Mutating a minibinder against an AraC family regulator

The target was an AraC family transcriptional regulator from Bacillota, possibly just one domain of it. Its site combined an exposed strand near the N-terminus with a neighboring surface of aromatic, aliphatic and charged side chains.

Target sequence: MNCVALIDYTIIIQGGSAMAYHITEKQPLRIVGIRIPMVEDMEENRKIVPDFWKLALQGNQFSEICRLPNQKPSGILGISVYENPKVIYYYIGAATNAPVPSGMYEYEIPAATWVVFENDGRFKEDVQSVFRRFYMEWLPFSGYKYAGLPDIEVYPMCDGQPLHGHSEVWIAINKED

The starting binder had 63 residues, with four strands and a helix: MEDSYEVRLVEVEDGNYDAIFERFDSDGNVLSKVRTKMDKLDFLRFMNRLMRSGDVELEEKKE

Folding the sequences together gives this model.
């Protein structure tokens, strides 16, 4: 009896026009923000994160978060921190050296090399689509490997409000040998 | 004129996966193929990102 390998998942996407990006080196990044635990169930996480954003945007703490940005990447950040398979947090916060406000948490991302994908408002690609194309289209064929550090969603601010249609995605990478 | 991209994921031990990435041209020819490994944490990150994008169809191969 021949043993046939079982494929647990097959995922197919259509490629698109090349995504604009640049690569940059950064010193350690300190982020401060509110957070919520994510779970291992991937379908539940699809609701947890958008619901958390809705609550954050309506809550008293959002104005405090908007006053925190004072380092790059500049803006309001969404950050997924995977400490281990059972301890996963999603942060809404900012890159800052400010003191940690009551009810908020800090996290330090070590120095790293980052690939940065920017949406400058001329064409629309949502942040999650950029992550999908990164993992499926860019990373495997790039000569880089994933560094295993938190990914950063960046929502730039202007006059206390997010710039409409602007976003950045920062993903830590290492050169592959 | 668009390339397509495929990953096939096979669990090799408790939550760890082999991942086979392929790039195809518009005629279905294989342009590139890369095999890599995902530990349990990498798999969770990968799948959470794909599932959060909303339009991923997962196929389980049978036979």
């Amino acid at each position: 009896m021949n043993c046939v390998a079982l494929i647990d998942y097959t995922i197919i996407i259509q490629g698109g026009s090349a995504m604009a990006y640049h690569i940059t080196e950064k010193q350690p990044l300190r982020i401060v923000g509110i957070r919520i635990p994510m779970v291992e169930d991937m379908e539940e996480n699809r609701k947890i994160v958008p619901d958390f954003w809705k609550l954050a945007l309506q809550g008293n703490q959002f104005s405090e978060i908007c006053r925190l940005p004072n380092q790059k990447p500049s803006g309001i950040l969404g950050i997924s921190v995977y400490e281990n398979p059972k301890v996963i947090y999603y942060y809404i916060g900012a890159a800052t050296n400010a003191p940690v406000p009551s009810g908020m948490y800090e996290y330090e991302i070590p120095a790293a090399t980052w690939v940065v994908f920017e949406n400058d408002g001329r064409f629309k690609e949502d942040v999650q689509s950029v992550f999908r194309r990164f993992y499926m289209e860019w990373l495997p064929f790039s000569g880089y490997k994933y560094a295993g550090l938190p990914d950063i969603e960046v929502y730039p601010m202007c006059d206390g409000q997010p710039l409409h249609g602007h976003s950045e995605v920062w993903i830590a990478i290492n050169k592959e040998d | 004129m668009e390339d397509s991209y495929e990953v096939r994921l096979v669990e090799v031990e408790d939550g760890n996966y082999d991942a086979i990435f392929e790039r195809f041209d518009s005629d279905g020819n294989v342009l590139s193929k890369v095999r890599t490994k995902m530990d349990k944490l990498d798999f969770l990150r990968f799948m959470n990102r794909l599932m959060r994008s909303g339009d991923v169809e997962l196929e389980e191969k049978k036979e």

All structures and binding effects here were computed, and none was measured. Each design was made from, and compared with, the best one so far, called the parent. Mutations were always in the binder, and the partners they touched were in the target.

The first design was Y17Q/R45M/K61E. Y17 had rested on target D8 and Y9, and K61 on I7, while R45 lay against Y82 and Y146 and hydrogen-bonded to the G148 backbone. It ranked far worse. E61 gained a backbone bond to target D8, but Q17 made no steady contact and M45 lost G148, losses that probably outweighed the gain.

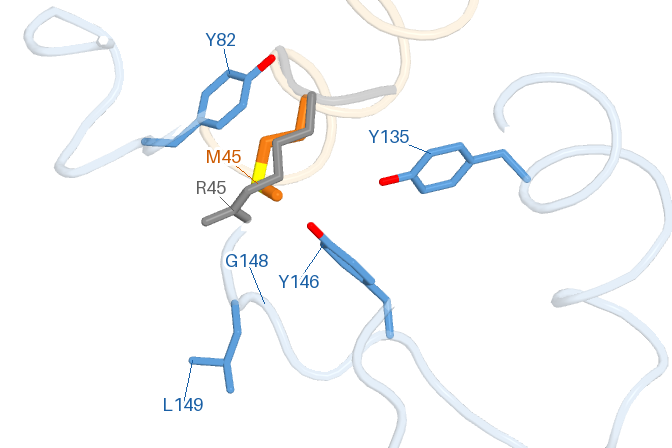
R45M near target Y82, Y146 and G148, with the old side chain gray, the new one orange and target residues blue. Each close-up shows one of several predicted models, with close polar atoms joined by dashes; the text goes by what most predictions agree on, which may be fewer bonds.

S4V/R45N/E59M changed the same helix arginine, along with S4, which grazed the target, and E59, whose backbone paired with target T10. The mutations were predicted to impair binding. M59 kept the pairing, but N45 touched only target Y82, suggesting that asparagine was too short to reach Y146 and G148.

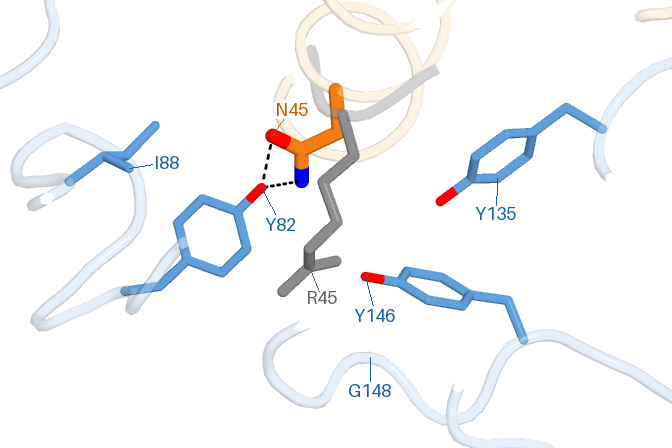
R45N near target Y82, Y146 and G148.

Next came F46E/R49Y/E60W. In the helix, F46 had touched target I11, Y135 and M136, while R49 lay across F131 and Y135 and formed salt bridges with D151 and E153. Binder E60 made little contact. The design ranked far worse. E46 retained only target Y135, and Y49 exchanged the salt bridges for a hydrogen bond to S80. Putting an acid among nonpolar groups and removing a matched positive charge may both have cost.

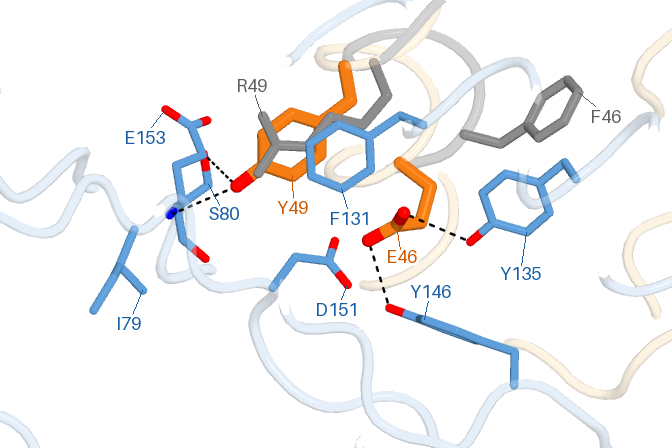
R49Y and F46E near target F131, Y135, D151 and E153.

S4P/Y17R/V34A altered the lightly engaged S4, the tyrosine on target D8 and Y9, and a third-strand valine on target F141. This was expected to hurt badly. R17 formed a salt bridge with target D8 but left Y9, and A34 touched P140 and F141. Lost aromatic packing could have been responsible, as could proline, which fits strands poorly.

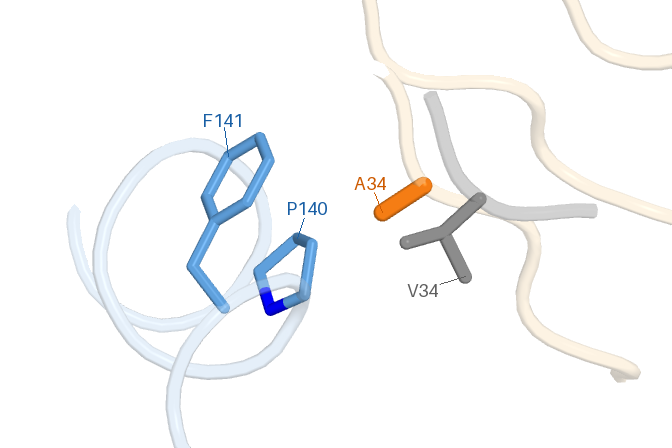
V34A near target P140 and F141.

V7Y/E59T/E60T involved both binder strands that paired with the target's. V7 had bonded to the backbone of target I11 and nestled against I11 and M136, E59 had paired with T10, and E60 was peripheral. The result ranked far below the parent. Both pairings disappeared, and Y7 touched only target M136. Tyrosine may have been too bulky to let the strands meet.

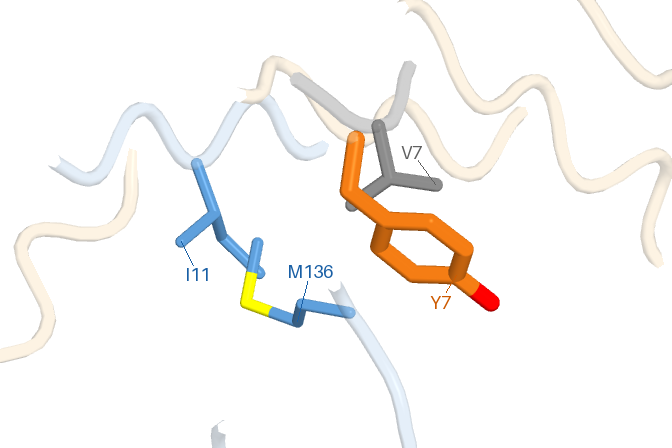
V7Y near target I11 and M136.

L9Q/L44I/F46I replaced a leucine whose backbone paired with target D8 and Y9, another resting on target P85, and the helix phenylalanine. Predicted binding was greatly impaired. The binder shifted, Q9 lost steady contact, I46 moved toward target F131 and Y146, and backbone bonds to target I13 and G15 vanished. The first strand's pairing seemed to have unraveled, though no single mutation could be blamed.

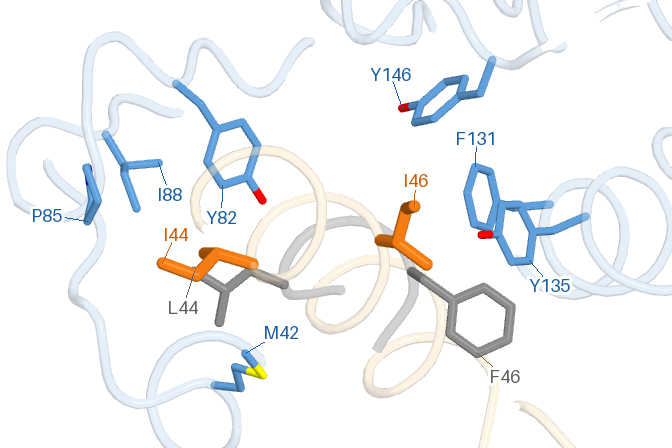
L44I and F46I near target Y82, P85, F131 and Y135.

In Y5F/M47V/E59Q, the old Y5 had sat among target I13, G15, M136, E137 and F141, M47 had spanned Y9, I11 and M42, and E59 had paired with T10. The design ranked worse. F5 and Q59 preserved their contacts, whereas V47 reached only target M42. Methionine's length was probably useful for reaching the target strand from the helix.

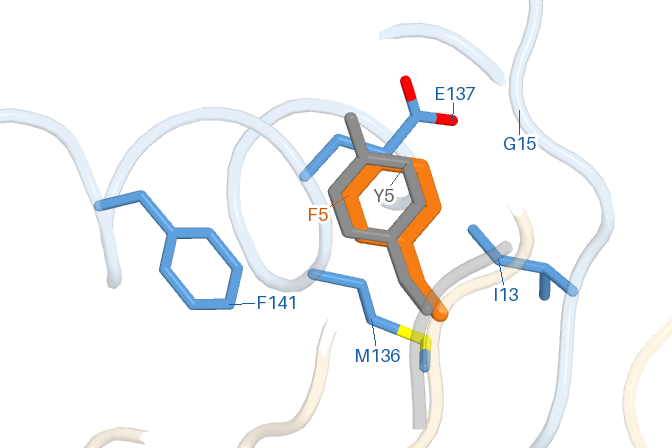
Y5F near target I13, M136, E137 and F141.

L9F/E22Y/R49W put aromatic rings in place of the strand-pairing L9, of E22 at the fringe of target F141, and of the salt-bridging R49. The combination was expected to hurt. F9 kept its backbone bond to target Y9 but not D8. W49 covered much of the arginine's site and hydrogen-bonded to target D151, yet a neutral ring likely suited this acidic spot less well.

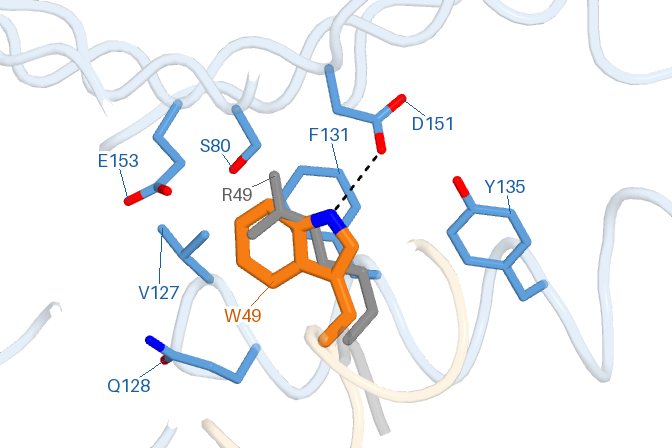
R49W near target F131, Y135, D151 and E153.

F46L/R49L/E60F substituted leucines for the helix residues sharing target Y135, and phenylalanine for the peripheral E60. It ranked far worse. The binder could not be placed reliably, so no contacts explained the result, although losing the arginine's charge was again a plausible cause.

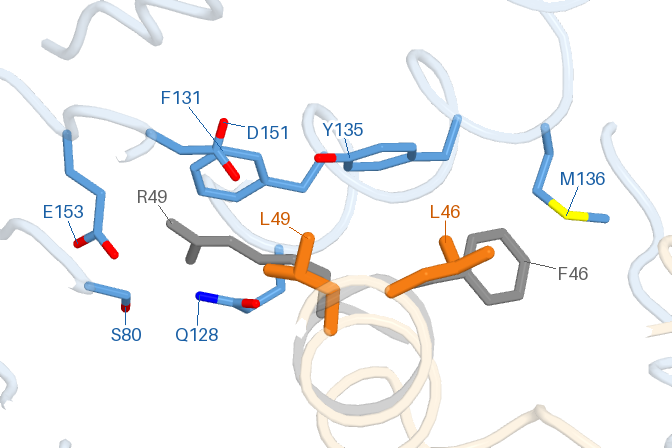
R49L and F46L with target Y135, M136, D151 and E153.

E6Q/V7L/E59Q made conservative changes along the paired strands, where E6 had touched target T10 and I12, V7 had touched I11 and M136, and E59 had bonded to T10. These were predicted to impair binding. Q6 and L7 kept their partners, but Q59 lost its backbone bond. Since Q59 had held that bond in an earlier design, the larger residue at position 7 may have disturbed the pairing.

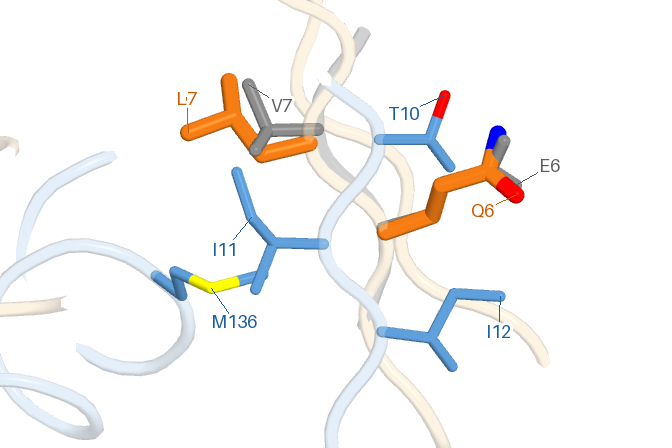
V7L and E6Q near target T10, I11, I12 and M136.

F21Y/V34I/F46A changed residues facing a nonpolar patch: F21 on target M136 and P140, V34 on F141, and F46 on I11, Y135 and M136. The design ranked below the parent. I34 held its contact, but Y21 and A46 both lost target M136, and A46 also lost I11. Poorer coverage of the patch was a likely reason.

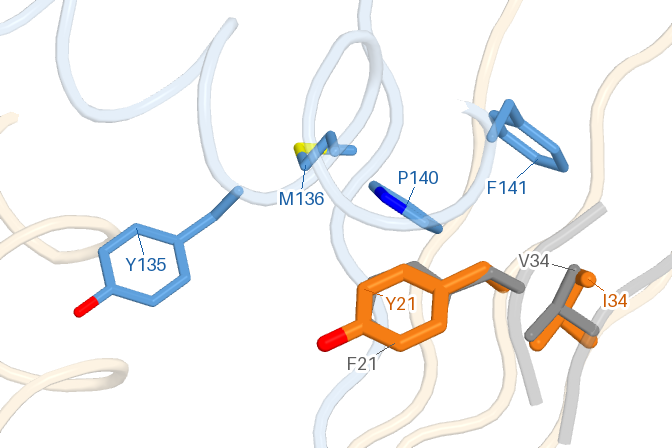
F21Y and V34I near target M136, P140 and F141.

L9G/K40Q/L44M removed the side chain that lay on target Y9 from the first strand and changed two helix residues touching target P85. It was expected to hurt severely. No dependable binding arrangement emerged, leaving the cause uncertain, but flexible glycine could have loosened the strand.

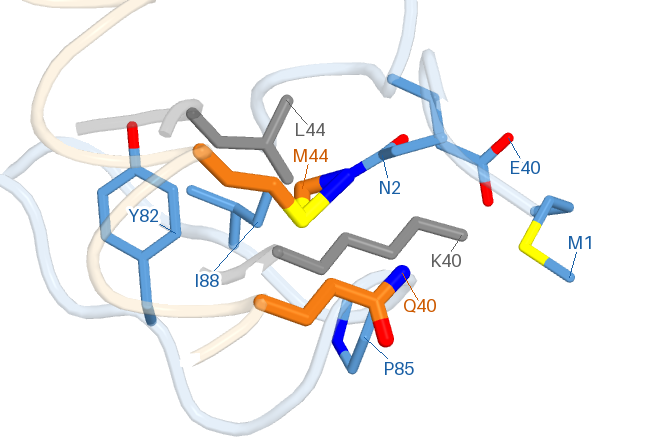
L44M and K40Q with target E40, Y82 and P85.

In T36K/E59R/K61N, T36 had lacked a steady partner, E59 had paired with target T10, and K61 had leaned on I7. This design ranked better and became the parent. K36 formed a salt bridge with target E176, R59 kept the pairing, and N61 bonded to the D8 backbone, with further hydrogen bonds to D8 and T10. Binder R8 also gained a salt bridge to target D8. Together, these polar links apparently outweighed some lost packing on target Y9.

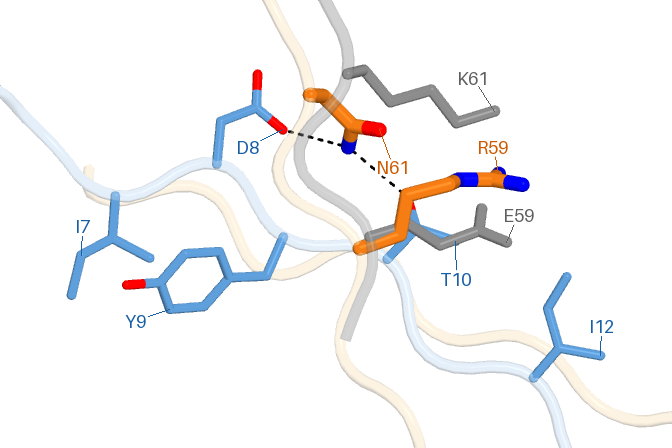
K61N and E59R near target I7, D8 and T10.

Y5K/K36N/M51D followed. In the new parent, Y5 touched target G15, M136, E137 and F141, K36 reached E176, and M51 rested on M42 with a backbone bond to R46. A large impairment of binding was predicted. K5 formed a salt bridge with target E137 but left M136 and F141, N36 lost its partner, and D51 moved to R132. Charged groups were probably poor substitutes on these nonpolar surfaces.

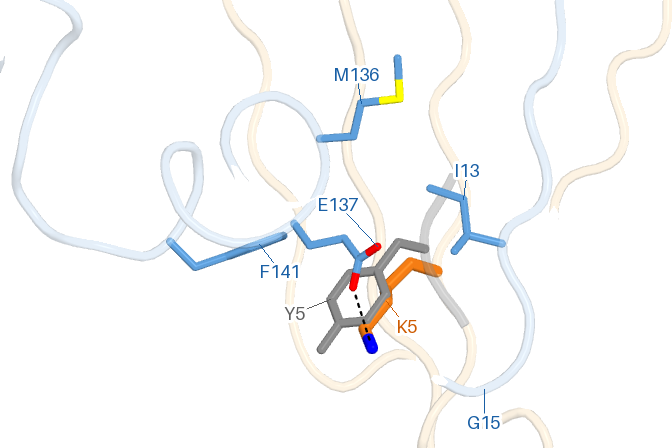
Y5K near target M136, E137 and F141.

Y17K/N48H/E60L changed Y17, now only brushing target I7, N48, which hydrogen-bonded to target N45 and Y82, and E60, now against target Y9. It ranked worse. Yet K17 formed a salt bridge with target D8, H48 kept its bonds and added others to the V39 and E40 backbones, and L60 stayed on Y9. These contacts did not explain the result, though binder R8 lost its own bridge to target D8.

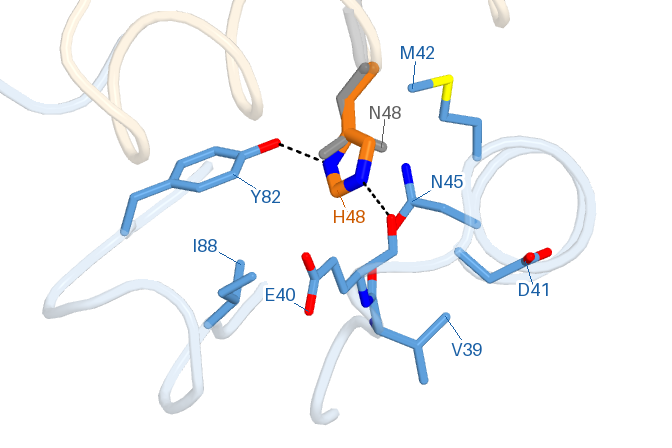
N48H near target V39, E40, N45 and Y82.

Before E11L/L41R/L58Y, E11 had touched target L6 and hydrogen-bonded to I7, L41 had fitted against Y82, N84 and P85, and L58 lay on Y9. The mutations were expected to hurt. Y58 held its contact, but L11 kept only the backbone pairing and R41 hardly engaged. Losing the glutamate's hydrogen bond and the leucine's compact fit may both have mattered.

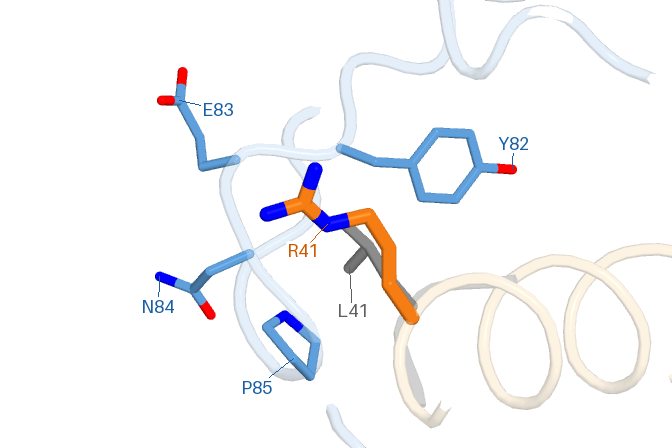
L41R near target Y82, N84 and P85.

E11K/F43Y/N48K replaced two residues touching target I7 and the asparagine bonded to target N45 and Y82. The design ranked far worse. All three new residues merely skimmed the target. The long, positive lysines seemed unable to reproduce the hydrogen bonds at either position.

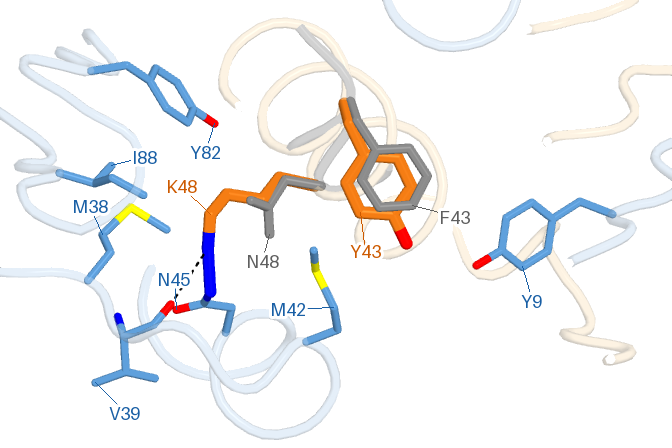
N48K and F43Y near target Y9, M42, N45 and Y82.

R23F/R49I/L50F altered R23 on target F141, R49 with its bridges to target D151 and E153, and L50 among target I11, R132 and M136. It was predicted to impair binding heavily. Without a trustworthy placement, the new contacts were unknown. Loss of the salt bridges and crowding at position 50 were both possibilities.

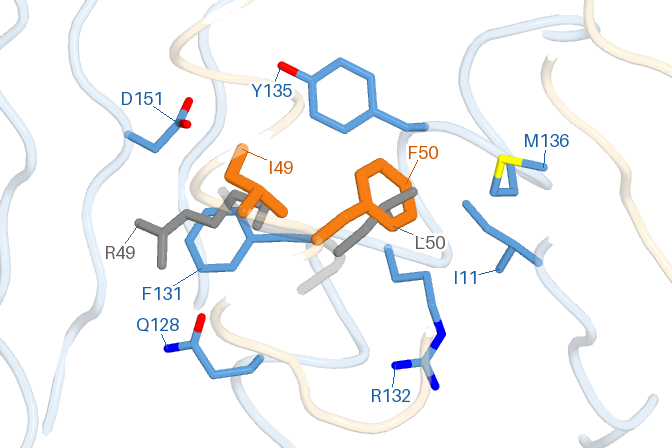
R49I and L50F with target I11, R132, M136 and D151.

S4R/L50V/D55G shortened that same leucine, and also replaced the barely engaged S4 and the loop residue D55, which had a salt bridge to target R132. The set was predicted to improve binding and was kept. R4 lay against target I12 and Q14, and V50 against R132, Y135 and M136, while binder M51 picked up target I11. G55 gave up the salt bridge. The smaller residues may have let the helix end and loop settle closer, though the mutations were not tested separately.

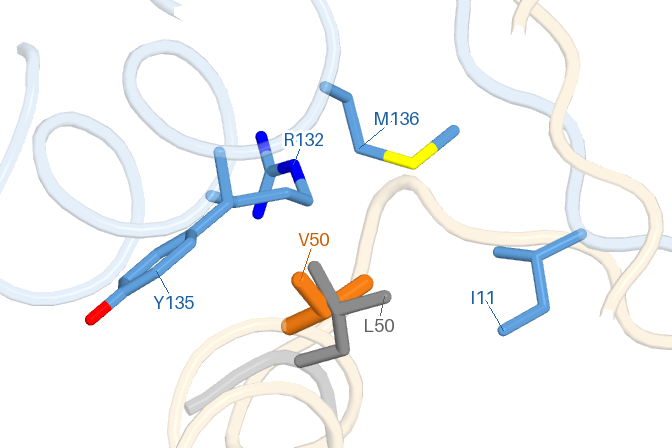
L50V near target I11, R132, Y135 and M136.

That design was the best overall and ranked better than the start, carrying S4R/T36K/L50V/D55G/E59R/K61N: MEDRYEVRLVEVEDGNYDAIFERFDSDGNVLSKVRKKMDKLDFLRFMNRVMRSGGVELRENKE

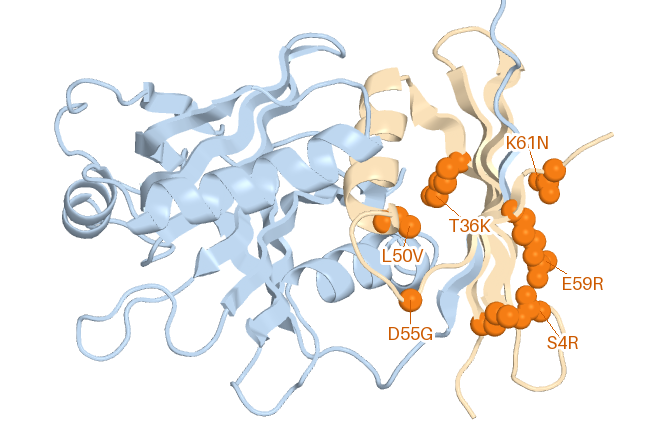
The final complex, with the target pale blue, the binder pale orange and side chains changed from the start as orange spheres.

For this target, the predictions favored a binder that paired its backbone along the exposed stretch from I7 to G15. Binder positions 3, 5, 7, 9 and 11 did so from one side, and 57, 59 and 61 from the other. Compact V7, nonpolar L9 and the hydrogen-bonding side chains of E11 and N61 suited that arrangement.

They also favored nonpolar cover, with aromatic binder residues at 5, 21 and 46 over the target patch from Y135 to F141, methionines at 47 and 51 on target I11 and M42, leucine at 41 by target P85, and a modest aliphatic residue at 50. The preferred polar residues were a long R45 reaching target Y146, a small N48 bonding to target Y82, and R49 facing target D151 and E153, with K36 and R8 meeting other target acids.

Because mutations came in groups, individual preferences remained inferences. Still, every design that replaced R49 ranked worse, and the predictions also disfavored designs with extra bulk at 7, glycine or proline in the first strand, or charges on the nonpolar patches.